The starting design was a 66-residue minibinder aimed at a GNAT family protein from Stenotrophomonas.

Starting binder: STLYHVIAQRVKYKGKPGYLVPPFETDEDDNVELLGIYLYAEDSKEPVREFTKEELKEEKEKGYFN

Target: MQRSQLQYDNDRLLLGTFDADGILLDQLNVRLDCAHARSAELHWLHTVGCAQQRQLQATLRALCPFLFEQVGLRRVYSMLAPDASAQIVDTLHSIGFKQEGVLRDHHLDEAGWQDRQLYALTAPAWLQRQSAEN

In silico complex, binder last:
């Protein structure tokens, strides 16, 4: 596994997902908030197409136990554009994320100011889903 | 098909900067397995230590990752 593919600063955790041949398939940055918040933002750096729902789900299924159990986070969240990939949204739902709101005029792009949707998963909700899955 | 997940977290262990790297494997049946928990020094290409989950928890409780 190539550690050197990951870019760091002091409040970030970076994840890469690879196939058996070492090809990078998915990459995301986890921005840890201040220690007292015990929360982090998921930020995708490399998005793959719709045929890749399994790998997106696998990425989150590997990441979430680490974040909740080893890092000790209480909540993880992502802020998605209104036109975010259906694959990303479906994957978040399959893991247990729920939409908590809309952040109005939160992102500026070529078409102007855009809303973003806040999705989050809490540690208790994650643990409850773990029990239901056996 | 088998997938590998490389997670790297920038850390400070006993006052020294480094990286905590817990690689995972997802097998063909979608089972996720932790392959190890490795600590790297800032400039090292080899891990300087490996932790078990229990050891990592104990080291964090002792405040060695502050």
């Amino acid at each position: 596994m190539q550690r050197s593919q990951l870019q760091y600063d002091n409040d970030r955790l970076l994840l890469g997902t690879f196939d058996a041949d070492g090809i990078l398939l998915d990459q995301l940055n986890v921005r840890l908030d201040c220690a007292h918040a015990r929360s982090a933002e998921l930020h995708w750096l490399h998005t793959v197409g719709c045929a890749q729902q399994r790998q997106l789900q696998a990425t989150l299924r590997a990441l979430c136990p680490f974040l909740f159990e080893q890092v000790g986070l209480r909540r993880v969240y992502s802020m998605l554009a209104p036109d975010a990939s259906a694959q990303i949204v479906d994957t978040l739902h399959s893991i247990g994320f729920k939409q908590e709101g809309v952040l109005r005029d939160h992102h500026l792009d070529e078409a102007g100011w855009q809303d973003r949707q806040l999705y989050a998963l809490t540690a208790p909700a994650w643990l409850q889903r773990q029990s239901a899955e056996n | 098909s088998t997938l590998y997940h490389v997670i790297a977290q920038r850390v400070k262990y006993k006052g020294k900067p480094g990286y905590l790297v817990p690689p995972f494997e997802t097998d063909e049946d979608d089972n996720v397995e932790l392959l190890g928990i490795y600590l790297y020094a800032e400039d090292s290409k080899e891990p300087v230590r490996e932790f078990t989950k229990e050891e990592l928890k104990e080291e964090k409780e002792k405040g060695y990752f502050n």

The binder's first strand paired with the edge of a target sheet, with Y4, V6 and A8 making backbone hydrogen bonds to target F18, G16 and L14. Binder H5, I7, P22, F24, T26 and V32 covered a mostly nonpolar surface that included target A58, A62, L63 and F66, while binder D30 formed a salt bridge with target R54. All structures and binding outcomes here came from a predictive model, and none was measured experimentally.

Each round mutated the best design so far, called the reference, and was compared with it.

## Round 1: position 4

Y4→L left predicted affinity about the same. Leucine kept the backbone pairing with target F18 but lost the tyrosine's contact with target A20, while binder L3 picked up target T17. The backbone seemed to matter more here than the ring. The starting design remained the reference.

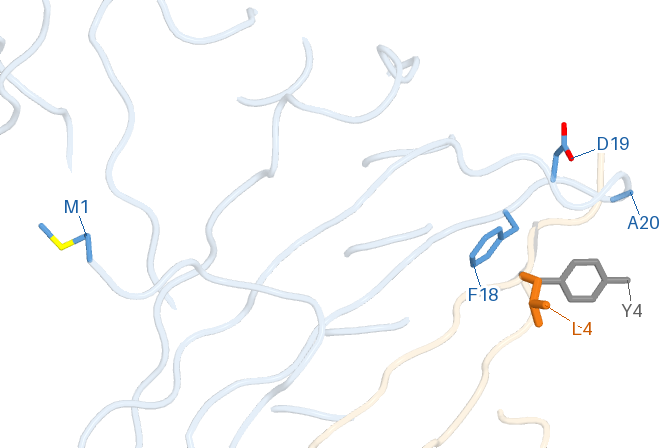
Y4→L near target F18, D19 and A20, with the old side chain gray, the new one orange and target residues blue. Only one of the repeated predictions is pictured each time, with dashes for its possible hydrogen bonds; some don't hold up in repeat predictions, and the text doesn't count them.

## Round 2: position 26

With T26→N, predicted affinity decreased sharply. Threonine, on the second strand, had rested against target A58, and the variant could not be placed reliably. Asparagine lacks threonine's methyl group and favors strands less, and either could have contributed. The mutation was dropped.

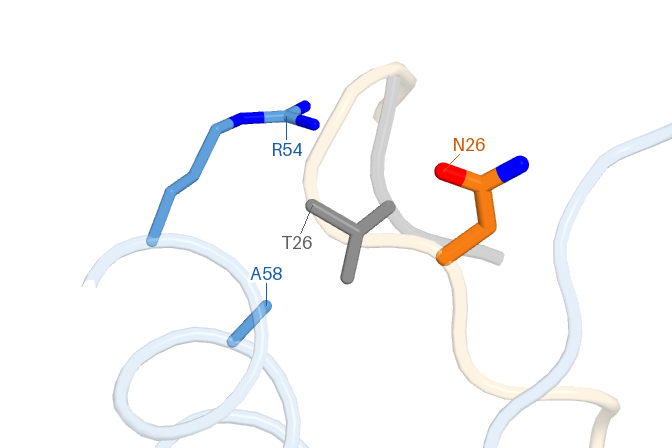
T26→N, overlaid on the reference pose, with target R54 and A58.

## Round 3: positions 3 and 22

L3→H and P22→A together caused a large decrease in predicted affinity. Binder L3 had leaned on target Q55, and P22 on target F66. The variant had no dependable binding pose. Lost nonpolar packing was plausible at either site, but the two effects could not be separated, and neither mutation was kept.

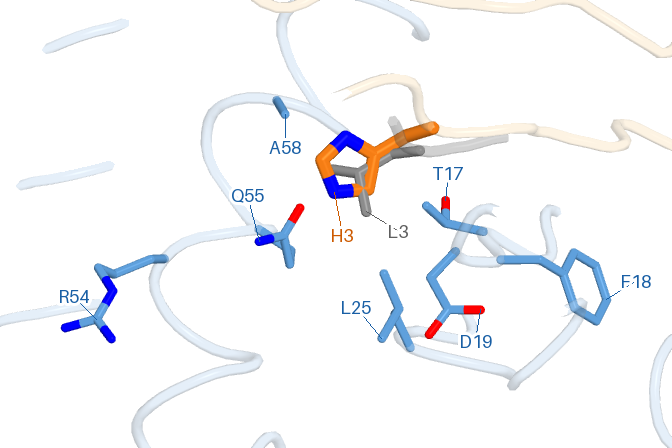
L3→H with target T17, L25, R54, Q55 and A58.

## Round 4: positions 4 and 8

Predicted affinity decreased steeply when Y4→L was combined with A8→S. Alanine had paired with target L14 and touched target L6, but the model now found no convincing arrangement. Since Y4→L alone was neutral, suspicion fell on serine, alone or in combination. A small polar residue may have supported the pairing strand poorly. Both were discarded.

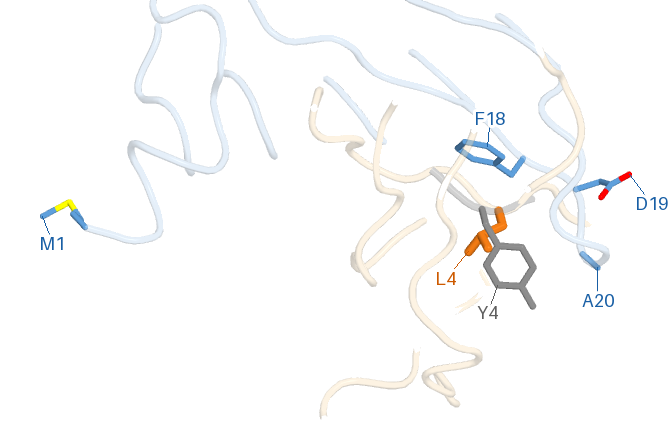
Y4→L with target F18, D19 and A20.

## Round 5: positions 8 and 22

A8→Y with P22→V increased predicted affinity. Binder Y8 kept the backbone bond to target L14, though the L6 contact disappeared, and V22 took over proline's place against target F66. Elsewhere, binder L3 reached target R54 and binder K53 reached target Q70.

Tyrosine and valine both suit β-strands, so a steadier sheet was one possible reason, but neither could be credited individually. This double mutant became the reference.

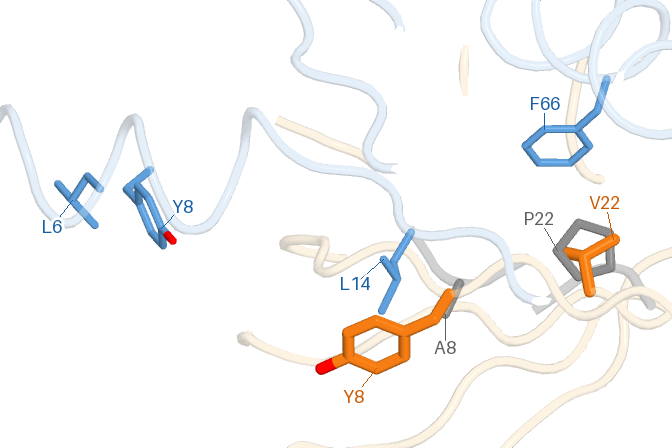
A8→Y and P22→V with target L6, Y8, L14 and F66.

## Round 6: position 22

V22→K brought a major decrease in predicted affinity. Valine had offered target F66 a compact hydrophobic surface, whereas the lysine variant gave no trustworthy pose. A long, charged side chain was probably costly to bury beside that ring. Valine stayed.

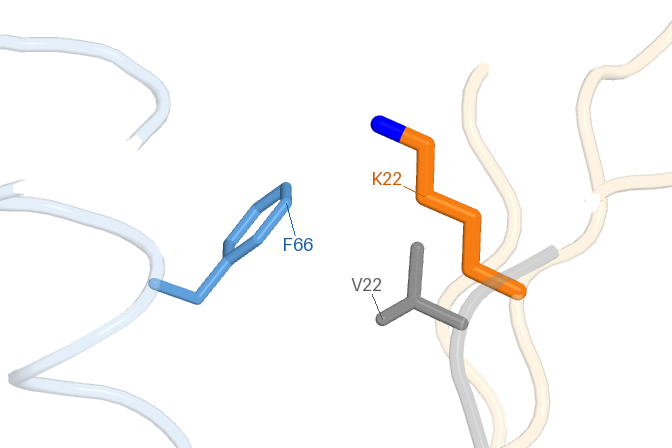
V22→K beside target F66.

## Round 7: position 3

L3→I made no real difference to predicted affinity. Isoleucine still touched target Q55 but not R54, and binder T2 gained a backbone bond with target A20. Either aliphatic shape apparently served at this end of the strand, and the reference kept leucine.

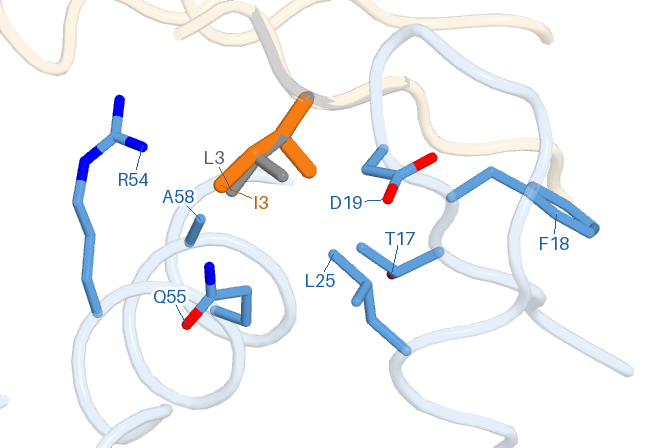
L3→I with target T17, L25, R54, Q55 and A58.

## Round 8: position 1

Predicted affinity increased with S1→M. The terminal residue retained its backbone hydrogen bond to target R54 and now also lay against target D19. Binder L56 gained a contact with target F66, while binder L3 lost its contact with R54. A longer side chain may have helped seat the terminus, although the distant changes left the cause uncertain. M1 was carried forward.

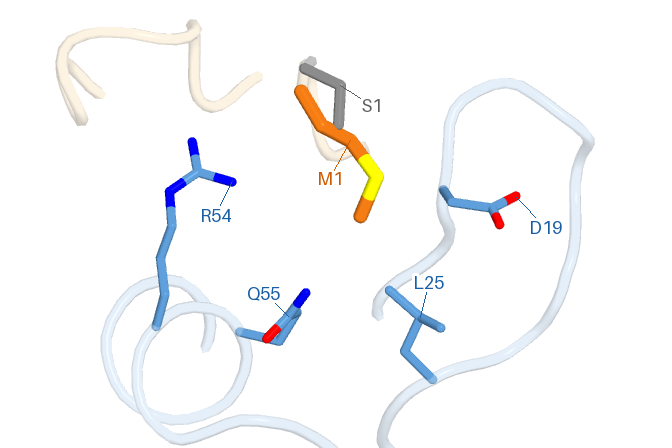
S1→M with target D19, L25, R54 and Q55.

## Round 9: position 60

K60→I increased predicted affinity. This helix lysine had hydrogen-bonded to the backbone of target Q70 in the starting design, but by now only grazed that residue. Isoleucine brushed target Q70 and V71, and binder F24 lost contact with target F66. Such faint contacts did not explain the gain, though removing a charge near V71 might have helped. I60 joined the reference.

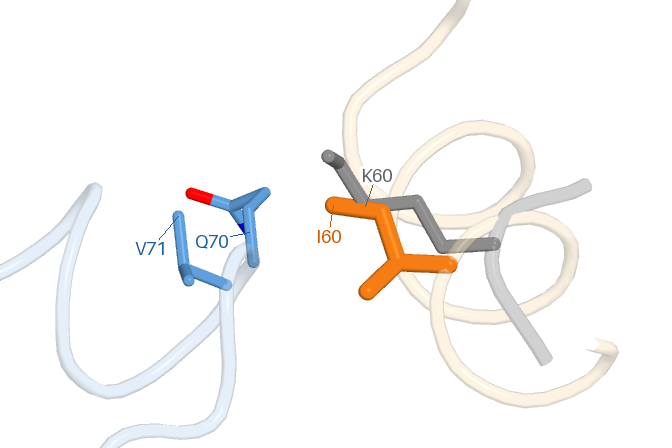
K60→I with target Q70 and V71.

## Round 10: position 53

After K53→H, predicted affinity decreased dramatically. Both side chains lay against target Q70, so the contacts offered no explanation. Lysine's charge, flexibility or stronger preference for helices may have mattered. The reference retained K53.

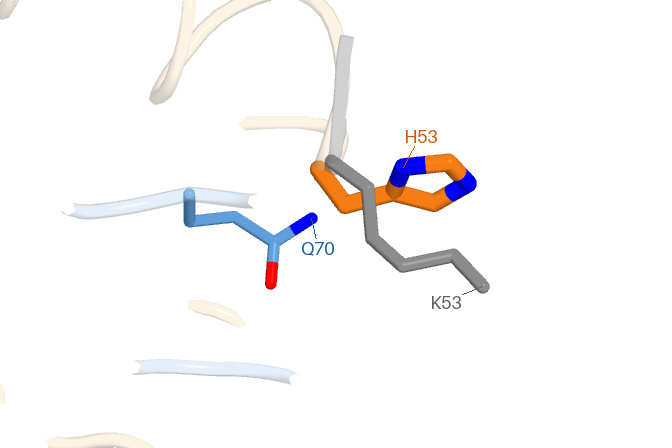
K53→H beside target Q70.

## Round 11: position 22

V22→H decreased predicted affinity. Histidine maintained the contact with target F66 and added a hydrogen bond to target Q70, and binder V6 gained packing against target F18. However, binder K53 lost Q70, and binder L56 lost both F66 and Q70. The larger, more polar ring appeared to displace the binder's helix, at a cost the new bond did not repay. Valine was kept.

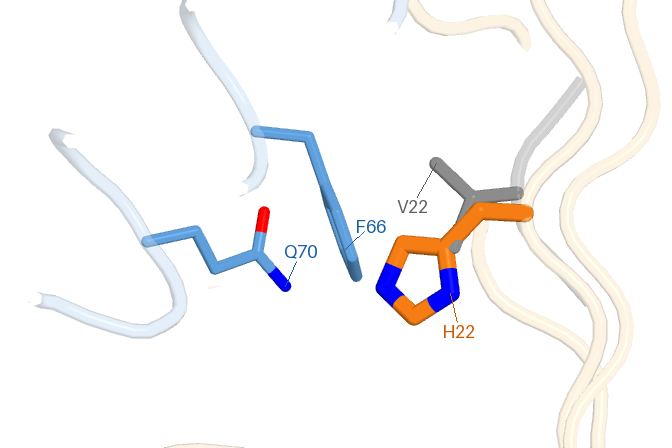
V22→H with target F66 and Q70.

## Round 12: position 1

Predicted affinity was essentially unchanged by M1→Q. Glutamine preserved the backbone bond to target R54 but lost the contact with target D19. That contact was therefore unlikely to explain methionine's advantage over serine, and the length shared by methionine and glutamine may have counted for more. The reference kept M1.

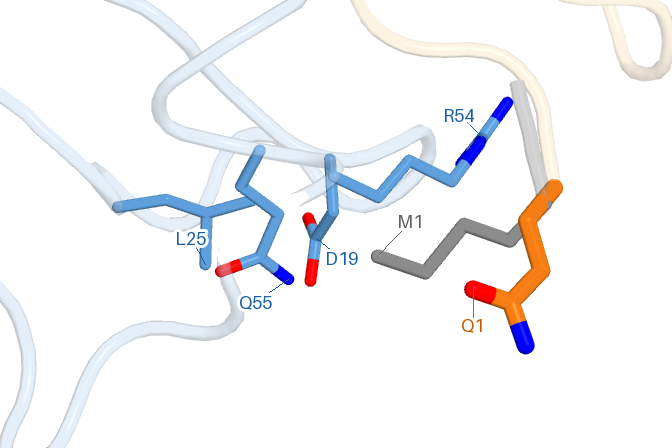
M1→Q with target D19, L25, R54 and Q55.

## Round 13: positions 3 and 9

Pairing L3→F with Q9→I decreased predicted affinity. Phenylalanine reached beyond target Q55 to T17, L25 and A58. Isoleucine kept target L13 and added F66, but could not make glutamine's hydrogen bond to the backbone of target N10. Binder F24 regained target F66, and binder D30 gained contacts with target R61.

Meanwhile, binder M1 and D27 lost their backbone bonds to target R54, and binder T26 came away from target A58. The added packing seemed to cost polar anchors, though neither mutation could be singled out. Both were set aside.

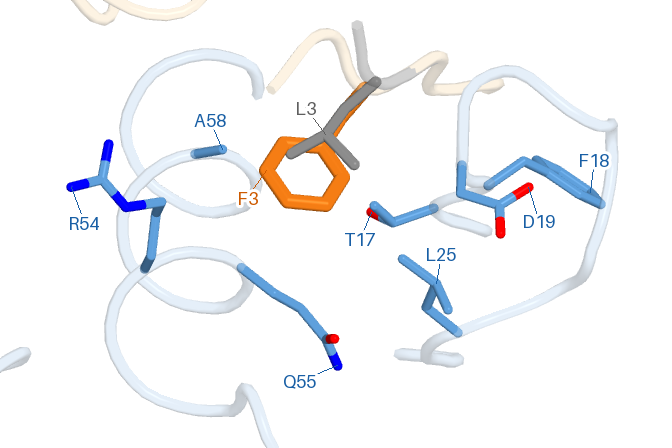
L3→F with target T17, L25, R54, Q55 and A58.

## Round 14: positions 32 and 53

A decrease in predicted affinity followed V32→L with K53→G. Valine, on the third strand, had touched target R61 and A62, while leucine touched only A62. Glycine left almost nothing of lysine's contact with target Q70 and may also have loosened the helix. Either mutation could have been responsible, and neither was adopted.

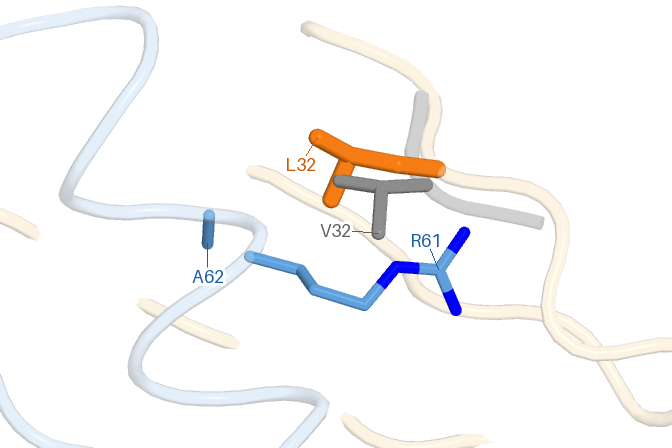
V32→L with target R61 and A62.

## Round 15: position 7

I7→V had little effect on predicted affinity. The shorter side chain held on to target L13 and L15 but no longer reached L63 or F66. Binder F24 regained F66, perhaps compensating, and valine preserved the β-branched shape that suits a strand. Isoleucine remained in the reference.

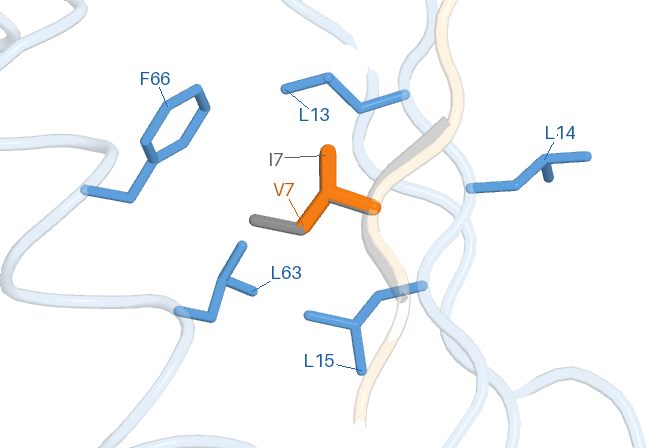
I7→V with target L13, L15, L63 and F66.

## Round 16: position 12

With K12→R, predicted affinity held roughly level. Lysine had rested on target Y8, whereas arginine made no persistent contact with the target. This peripheral interaction seemed to contribute little, and the mutation was not kept.

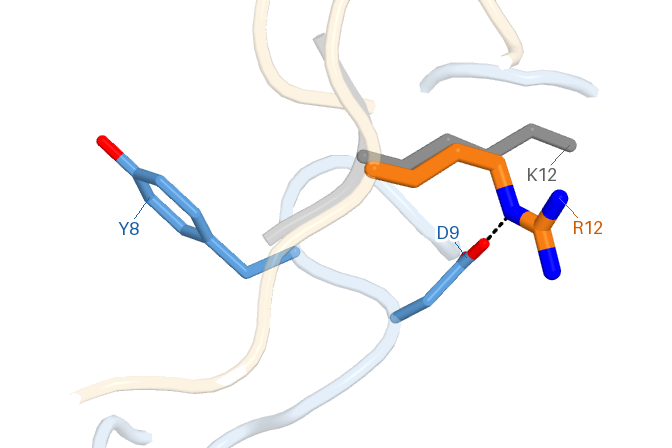
K12→R with target Y8 and D9.

## What the predictions favored

The best design was the reference established in round 9, carrying S1→M, A8→Y, P22→V and K60→I. Its predicted affinity was far higher than that of the start, and its interface was modelled with confidence.

Final binder: MTLYHVIYQRVKYKGKPGYLVVPFETDEDDNVELLGIYLYAEDSKEPVREFTKEELKEEIEKGYFN

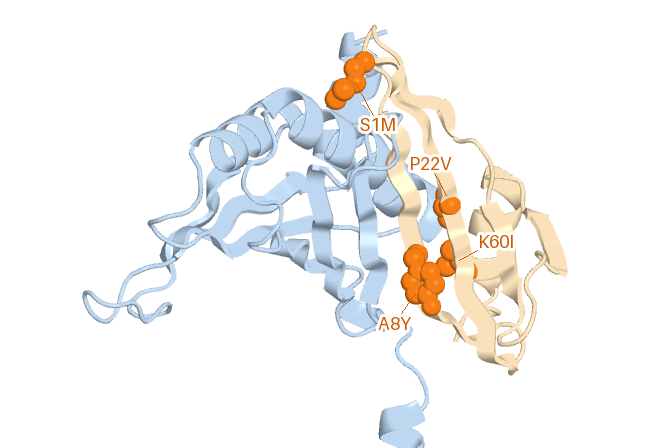
The final complex, with the target pale blue, the binder pale orange and side chains that differ from the start shown as orange spheres.

The predictions favored a strand-forming binder edge, with positions 4, 6 and 8 pairing to target F18, G16 and L14. Beside it, binder H5 hydrogen-bonded to target T17, and isoleucine or valine at position 7 covered target L13 and L15. Target A58, A62 and F66 were best met by the compact binder side chains T26, V32 and V22, together with F24 and L56.

At the edges, the favored design held target R54 through binder D30 and the backbones of positions 1 and 27, and kept binder K53 against target Q70. Methionine or glutamine suited position 1, leucine or isoleucine position 3, and isoleucine position 60.

The clearest things to avoid were lysine or histidine at binder position 22, asparagine at 26 and histidine at 53, with serine at 8 also suspect. Extra contacts were not enough to increase predicted affinity when they came at the expense of the bonds to target R54 or the helix's packing against target F66 and Q70.